Antibody mutants against a ribonuclease P protein

The starting design is an antibody Fv modelled against the ribonuclease P protein component from Propionibacteriaceae, with the heavy chain making most of the contact. All structures and binding changes here come from computer prediction, and none is measured in the lab.

Target sequence: MLPAALRMRSAAEFRRTISSGVRSGRSTLVVHAHQPVTDGGGTTTVGFVVSKAVGGAVVRNRVKRRLRHLSVPLLAETPAGTRVVVRALPPAATAPELGNDLRGAWHGCLRKLAAYRPKQPAPETARR

Starting design: VH: QVQLVQSGAEVKKPGASVKVSCKASGYTIDIYDLNWMRQAPGQGLEWMGWIITVIDSPTYADKFQGRVTFTLDTSISTAYMELSRLRSDDTAVYYCAREALTYYPGFLEKWGQGTLVTVSS VL: DVVMTQSPLSLPVTLGQPASISCRSSQSLLNRFGTNKLHWYLQKPGQSPQLLIYLASNRAWGVPDRFSGSGSGTDFTLKISRVEAEDVGVYYCMQTVQSPYTFGQGTKLEIK

The predicted pose of the binder on its target:
Amino acid sequence: MLPAALRMRSAAEFRRTISSGVRSGRSTLVVHAHQPVTDGGGTTTVGFVVSKAVGGAVVRNRVKRRLRHLSVPLLAETPAGTRVVVRALPPAATAPELGNDLRGAWHGCLRKLAAYRPKQPAPETARR
Amino acid sequence: QVQLVQSGAEVKKPGASVKVSCKASGYTIDIYDLNWMRQAPGQGLEWMGWIITVIDSPTYADKFQGRVTFTLDTSISTAYMELSRLRSDDTAVYYCAREALTYYPGFLEKWGQGTLVTVSS
Amino acid sequence: DVVMTQSPLSLPVTLGQPASISCRSSQSLLNRFGTNKLHWYLQKPGQSPQLLIYLASNRAWGVPDRFSGSGSGTDFTLKISRVEAEDVGVYYCMQTVQSPYTFGQGTKLEIK
Repeated sequence: MLPAALRMRSAAEFRRTISSGVRSGRSTLVVHAHQPVTDGGGTTTVGFVVSKAVGGAVVRNRVKRRLRHLSVPLLAETPAGTRVVVRALPPAATAPELGNDLRGAWHGCLRKLAAYRPKQPAPETARR
Repeated sequence: QVQLVQSGAEVKKPGASVKVSCKASGYTIDIYDLNWMRQAPGQGLEWMGWIITVIDSPTYADKFQGRVTFTLDTSISTAYMELSRLRSDDTAVYYCAREALTYYPGFLEKWGQGTLVTVSS
Repeated sequence: DVVMTQSPLSLPVTLGQPASISCRSSQSLLNRFGTNKLHWYLQKPGQSPQLLIYLASNRAWGVPDRFSGSGSGTDFTLKISRVEAEDVGVYYCMQTVQSPYTFGQGTKLEIK
């Protein structure tokens, strides 16, 4: 189960993650990911939003619950201070590929963040 | 295939309000985020704000804050822009445009055809 | 607000010749990920704008390869290698690095 401490809670953080982050899309969902400048050591969080085209409230809540479960191992792979939003699309209601799509889109975002993260200046002799 | 179809031209008097619609055809409106722009006759483009459709969360440019409202009706796949307390310098063509889902928000891959709003006394 | 300045504002071009449009911003358009949040649009006469270039240098789907974008930080250029009649219109640059998003004044390209 997804721990409450890892759940994204504020509307402002959903907005910032969607507006300022990188994106990766699959047929059932889009993943947004953002690493705020202010603190790279903060807790990684994930939030879930479901298009109303996915279905009624019961269906949308079921999709959110499935995505929360599927996200747990992915959070363990995710650098500290990352904000993630999973945006479910209509096929998410029934598609068997939901777990594979989440993994693919999530890893796609992590690759984009790693490729685009500015390097901090390092001592001339530093090797990583 | 994918289109944003806007409502027709309007003529308004100063002090009135206008509500421009933007209907998504070929997809459901809350899948992509929307921006609103305007263009006064013979002039350039001006950004009015955007809405993160899936969470119904608008952001307005400061110039329009307090006069503009963005709303959605997902049951008919339609977005709305309402501008109140109209002035003659609000005469413009108003556009909705959707953002791409890839990389970063802000680049506008599909635009509506525009809605001329004329404000005259 | 980020001020976007285009030059020239009027660009008469002989058919088949190259064209170049400059866009300068009052502050850097690089986001914290090193991505230039600068986009180019063409508005043909009587039409709504259409996306040409996104993130400084990427051509939008269906845009001919005679269009190219370059630049970084505060200075950006749109080039057309060989101008065709269908390229007539007003070209706009747009920044999306911070709210409010802002456009350049536009460059009107005309065939002379």

Residues are numbered sequentially along each chain. In the first heavy-chain loop, D30 hydrogen-bonds to target S51 and K52, while D33 forms salt bridges with target R23 and R87. The second loop lays I52, V54 and I55 across target F14, R15, I18 and V49, and the third reaches target V22, R23 and V30. Light-chain R32 and F33 rest against target V37, L113 and Y116. Each mutant is made from, and compared with, the baseline, meaning the best design so far.

1. Light-chain T35 has no steady contact with the target. Is T35K likely to improve, impair or maintain binding? It is predicted to impair it, so the baseline stays. The mutant has no reliable pose, and the contacts do not explain the loss. A long, positive side chain may be unwelcome near such an arginine-rich target.

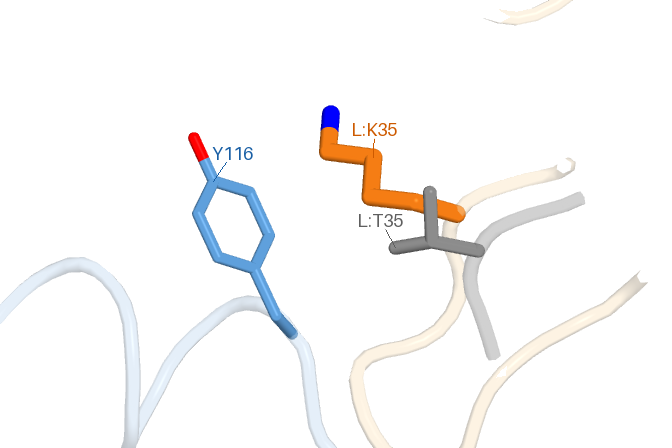
Light-chain T35K is shown with target Y116, with the old side chain gray, the new one orange and the target blue. These views use one predicted model apiece and draw its polar contacts as dashes; the description keeps to bonds found in a majority of the models.

2. Heavy-chain I52 rests on target R15 and I18, while heavy-chain T102 grazes target R23. Does I52Y/T102W help, hurt or make no difference? It hurts badly in the prediction, leaving no dependable pose. The bulky aromatic rings may crowd the interface, though either mutation could be responsible.

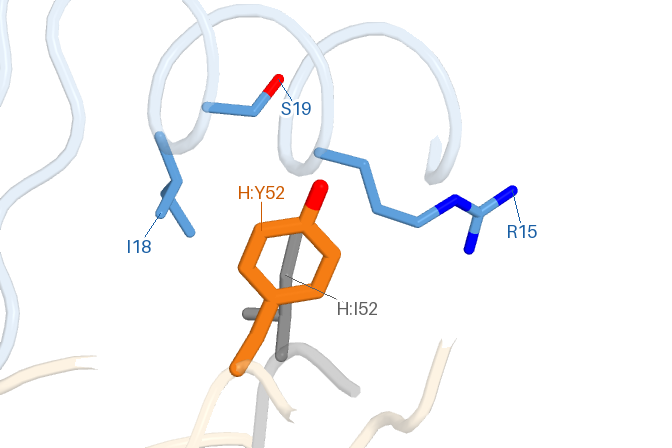
Heavy-chain I52Y is shown with target R15, I18 and S19.

3. Heavy-chain D33 pairs with target R23 and R87, and heavy-chain I55 lies against target F14, R15 and V49. Is D33S/I55V a stronger binder, a weaker one or unchanged? It is predicted to be far weaker, and its placement is uncertain. Serine cannot form salt bridges and valine offers less nonpolar surface, so both losses could contribute.

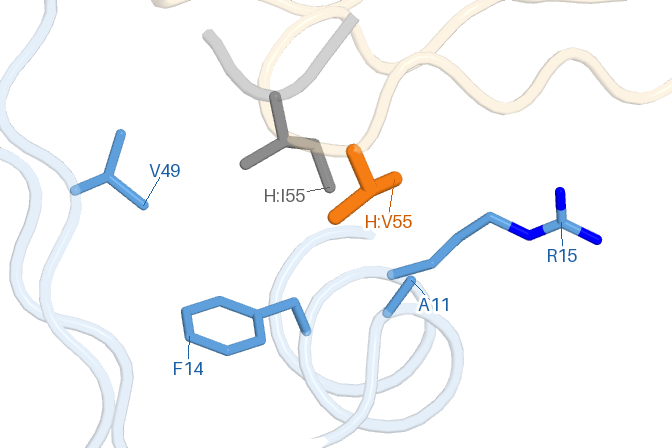
Heavy-chain I55V is shown with target A11, F14, R15 and V49.

4. Heavy-chain I52T changes only the residue touching target R15 and I18. Is this mutant at least as good as the baseline? No, its predicted binding falls far short, with no trustworthy pose. Threonine is smaller and more polar than isoleucine. This patch of target helix probably prefers a medium-sized aliphatic side chain, a reading that also fits the earlier tyrosine-bearing mutant.

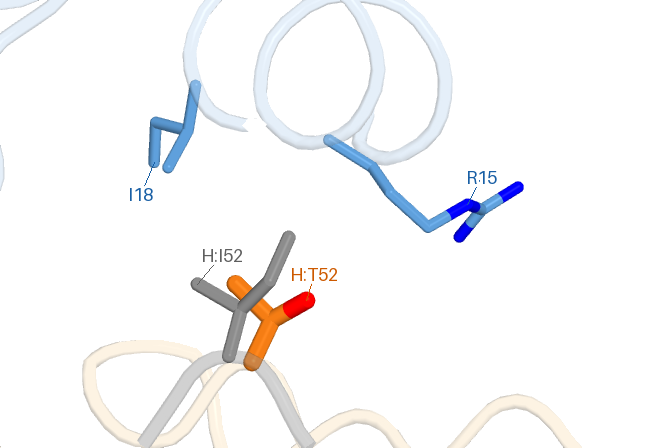
Heavy-chain I52T, laid onto the earlier design's pose, is shown with target R15 and I18.

5. Heavy-chain D30 hydrogen-bonds to target S51 and the K52 backbone, and its own backbone bonds to target R87. Does D30F weaken the interaction? Yes, the predicted interaction weakens sharply, and no convincing pose emerges. A phenyl ring cannot replace aspartate's side-chain hydrogen bonds and may be too large for this polar spot.

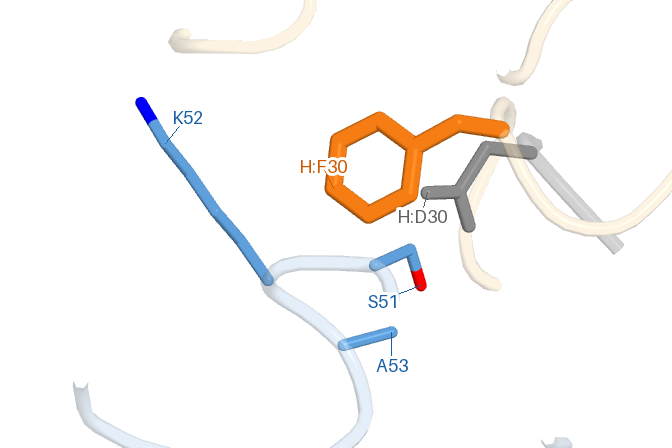
Heavy-chain D30F is shown with target S51, K52 and A53.

6. Heavy-chain D30Q/Y104K replaces that same aspartate along with a tyrosine that leans on target V22. What happens to the computed favourability of binding? It drops steeply, and the pose is unresolved. Glutamine can hydrogen-bond but is longer than aspartate and uncharged, while lysine adds positive charge. Both make the binder more positive, which may suit this basic target poorly.

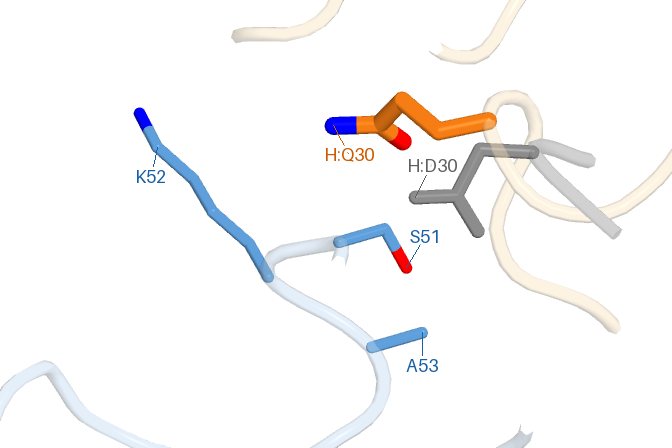
Heavy-chain D30Q is shown with target S51, K52 and A53.

7. Heavy-chain I31 touches target P90 and bonds through its backbone to target R87. Should I31V improve, impair or maintain binding? It is predicted to improve it, and the mutant becomes the baseline. Valine keeps the same contacts, so they do not explain the gain. The shorter side chain may simply fit more easily beside the target's proline.

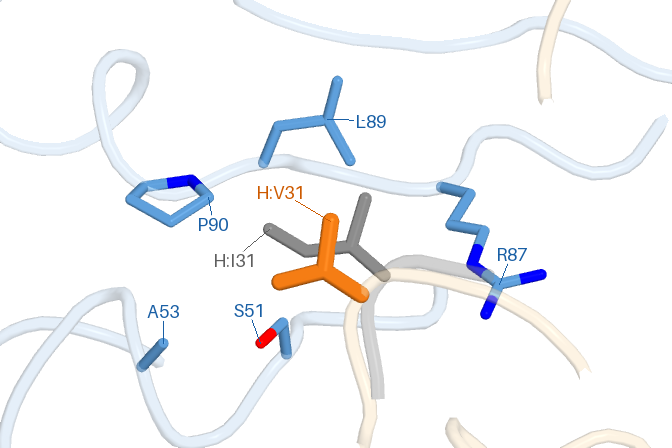
Heavy-chain I31V is shown with target S51, A53, R87, L89 and P90.

8. In this baseline, heavy-chain Y104 only brushes target K112. Is Y104F helpful, harmful or neutral? It is neutral in the prediction and is not kept. The phenylalanine settles against target V22, while heavy-chain T74 loses its contact with target K52. The tyrosine hydroxyl appears to contribute little.

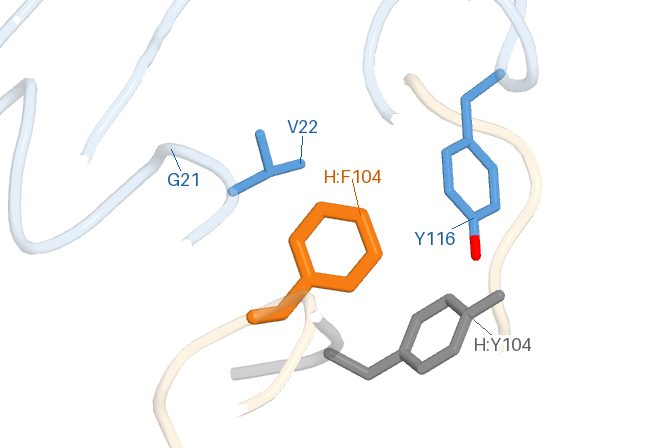
Heavy-chain Y104F is shown with target G21, V22 and Y116, with the old binder laid onto the new pose.

9. Heavy-chain P105 sits against target R23, and light-chain R32 now lies on target Y116. Does heavy-chain P105W with light-chain R32L give a stronger binder, a weaker one or no change? It gives a much weaker predicted binder that cannot be placed reliably. Trading a compact, rigid proline for tryptophan could distort the loop, but the mutations are not tested separately.

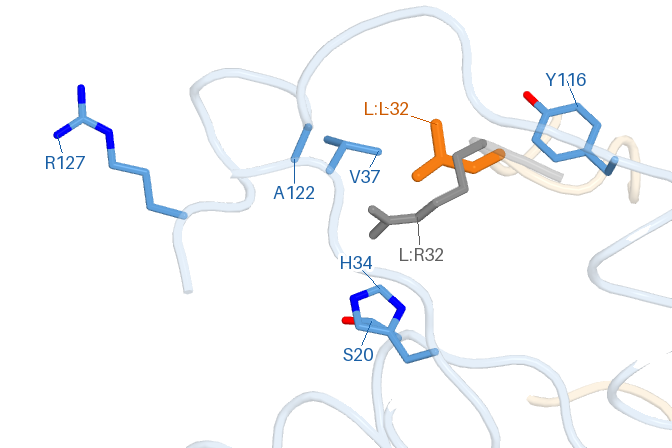
Light-chain R32L is shown with target residues including H34, V37 and Y116.

10. Light-chain F33 nestles among target V22, L113 and Y116. Does F33Y at least match the baseline? Yes, it surpasses it in predicted binding and is carried forward. The ring still meets target V22 and L113 and exchanges Y116 for H34, with new hydrogen bonds to target H34 and the Q35 backbone. The added hydroxyl probably anchors the ring at the polar edge of a nonpolar patch.

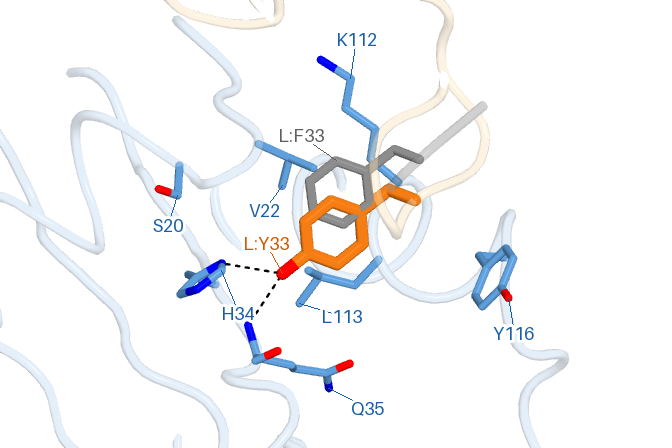
Light-chain F33Y is shown with target residues including V22, H34, Q35 and L113.

11. Heavy-chain T28 touches target A53, and light-chain Y33 holds the contacts just described. Does heavy-chain T28I with light-chain Y33P weaken the interaction? Yes, the modelled interaction is far weaker. Heavy-chain I28 still touches target A53, but light-chain P33 meets only target Y116, and light-chain R32 loses a hydrogen bond to the target Q35 backbone. Losing the tyrosine's ring and hydroxyl is a plausible cause, although the heavy-chain mutation may share the blame.

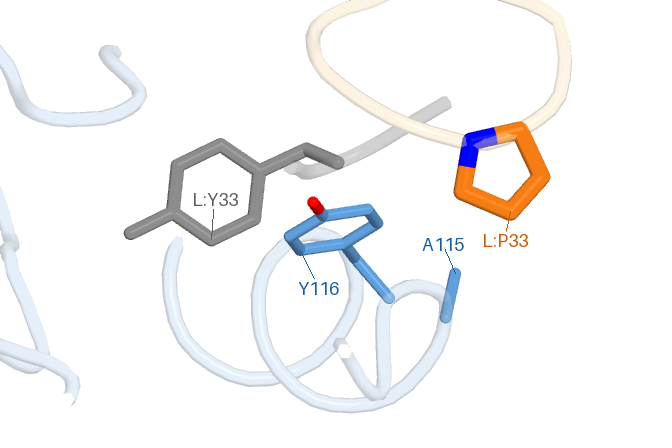
Light-chain Y33P is shown with target A115 and Y116, with the old binder laid onto the new pose.

12. Heavy-chain V54 contacts target V49, V50 and R87, and heavy-chain L101 contacts target V30. How does V54A/L101V affect the computed favourability of binding? It goes down. The alanine merely skims target V49 and S51, while the new valine meets target R87 and bonds through its backbone to target R23. Heavy-chain D30 and T53 lose their hydrogen bonds to target R87. Despite contacts gained elsewhere, the shorter side chains probably leave nonpolar target surface less well covered.

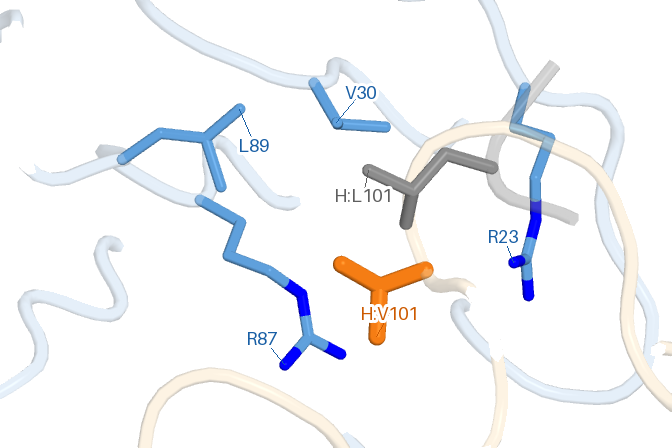
Heavy-chain L101V is shown with target R23, V30, R87 and L89.

13. Light-chain R32 bonds to the target Q35 backbone and lies along target V37. Would R32V improve, impair or maintain binding? It is expected to maintain it, and the baseline stands. Valine makes only glancing contact with target Y116 and P118, which suggests that the arginine's contacts bring little net benefit.

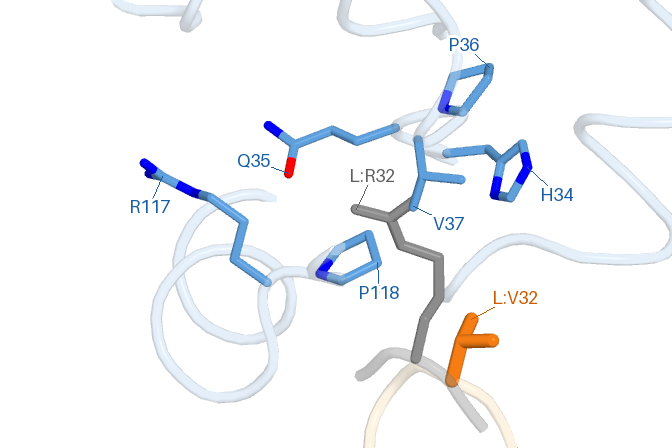
Light-chain R32V is shown with target residues including Q35, V37 and P118.

14. Heavy-chain Y103 shares a backbone-to-backbone hydrogen bond with target R23. Does Y103D help, hurt or come out neutral? It is predicted to be neutral and is not adopted. The aspartate hardly reaches target R23 and K112. Loose attraction to these positive residues may offset the lost bond, or the position may matter little.

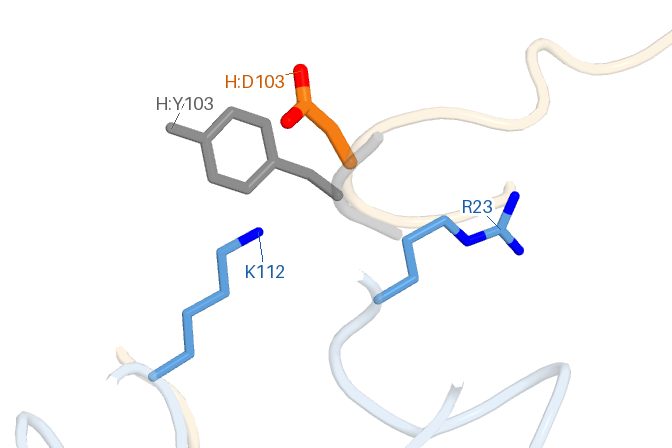
Heavy-chain Y103D is shown with target R23 and K112.

15. Heavy-chain Y32 just grazes target R87, and heavy-chain L101 rests on target V30. Is Y32W/L101Y a stronger binder, a weaker one or unchanged? It is predicted to be stronger and becomes the baseline. The tryptophan covers target V30, R87 and L89, and the new tyrosine spans target I18, R23, V30, H32 and R87. Heavy-chain W50 and I52 gain contacts on the target helix, while heavy-chain D30, T53 and V54 let go of target R87. Broad rings probably suit this mix of nonpolar residues and flat arginine groups, though neither mutation can be credited alone.

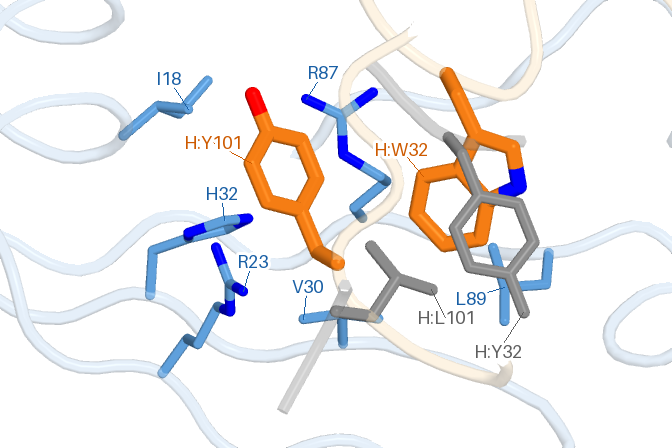
Heavy-chain Y32W/L101Y is shown with target I18, R23, V30, H32, R87 and L89.

16. Heavy-chain Y101 spans that broad patch, and heavy-chain T102 now touches target V30. Does Y101L/T102Q do at least as well as the baseline? No, its predicted binding falls short. Leucine reaches only target V30, and glutamine brushes target R23 and G25. Heavy-chain D30, T53 and V54 regain target R87, but heavy-chain W32 loses it, and heavy-chain W50 loses target R15 and I18. This is consistent with a useful ring at heavy-chain position 101, although the glutamine may also carry a cost.

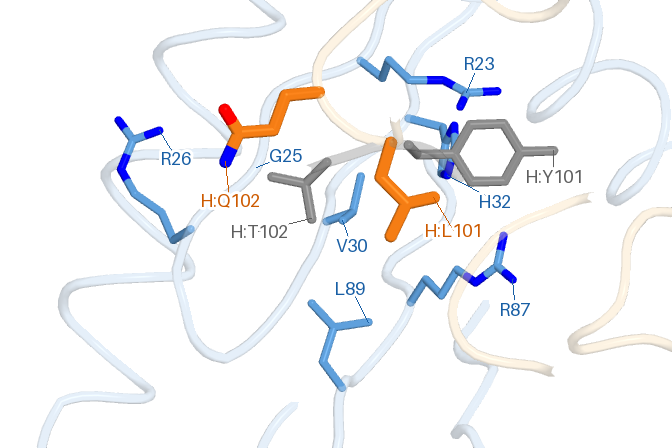
Heavy-chain Y101L/T102Q is shown with target residues including R23, G25, V30, H32 and R87.

The best design overall carries heavy-chain I31V/Y32W/L101Y and light-chain F33Y. Its interface is modelled with confidence, and it is predicted to bind far better than the starting design.

Final design: VH: QVQLVQSGAEVKKPGASVKVSCKASGYTIDVWDLNWMRQAPGQGLEWMGWIITVIDSPTYADKFQGRVTFTLDTSISTAYMELSRLRSDDTAVYYCAREAYTYYPGFLEKWGQGTLVTVSS VL: DVVMTQSPLSLPVTLGQPASISCRSSQSLLNRYGTNKLHWYLQKPGQSPQLLIYLASNRAWGVPDRFSGSGSGTDFTLKISRVEAEDVGVYYCMQTVQSPYTFGQGTKLEIK

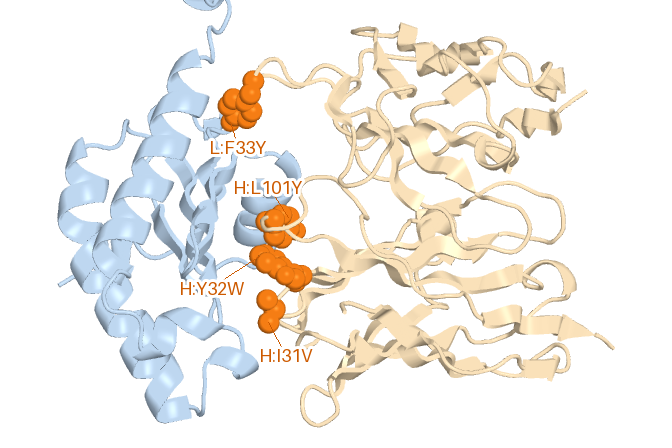
The whole final complex shows the target in pale blue, the binder in pale orange and the side chains that differ from the start as orange spheres.

What does this target want from a binder? The predictions favor broad aromatic coverage around target V30 and R87, supplied jointly by heavy-chain W32 and Y101, with a compact valine at heavy-chain position 31 beside target P90. They favor isoleucine at heavy-chain position 52 against the target helix, a small hydrogen-bonding acid at heavy-chain position 30 near target S51 and K52, and tyrosine at light-chain position 33 to reach target H34 and Q35. Keeping heavy-chain D33, V54, I55 and P105 also looks prudent, though that evidence comes only from paired mutations. Heavy-chain positions 103 and 104 and light-chain position 32 each tolerate at least one substitution. The predictions argue against shrinking the main nonpolar contacts or making them polar, removing the acids that face the target, and placing lysine at light-chain position 35.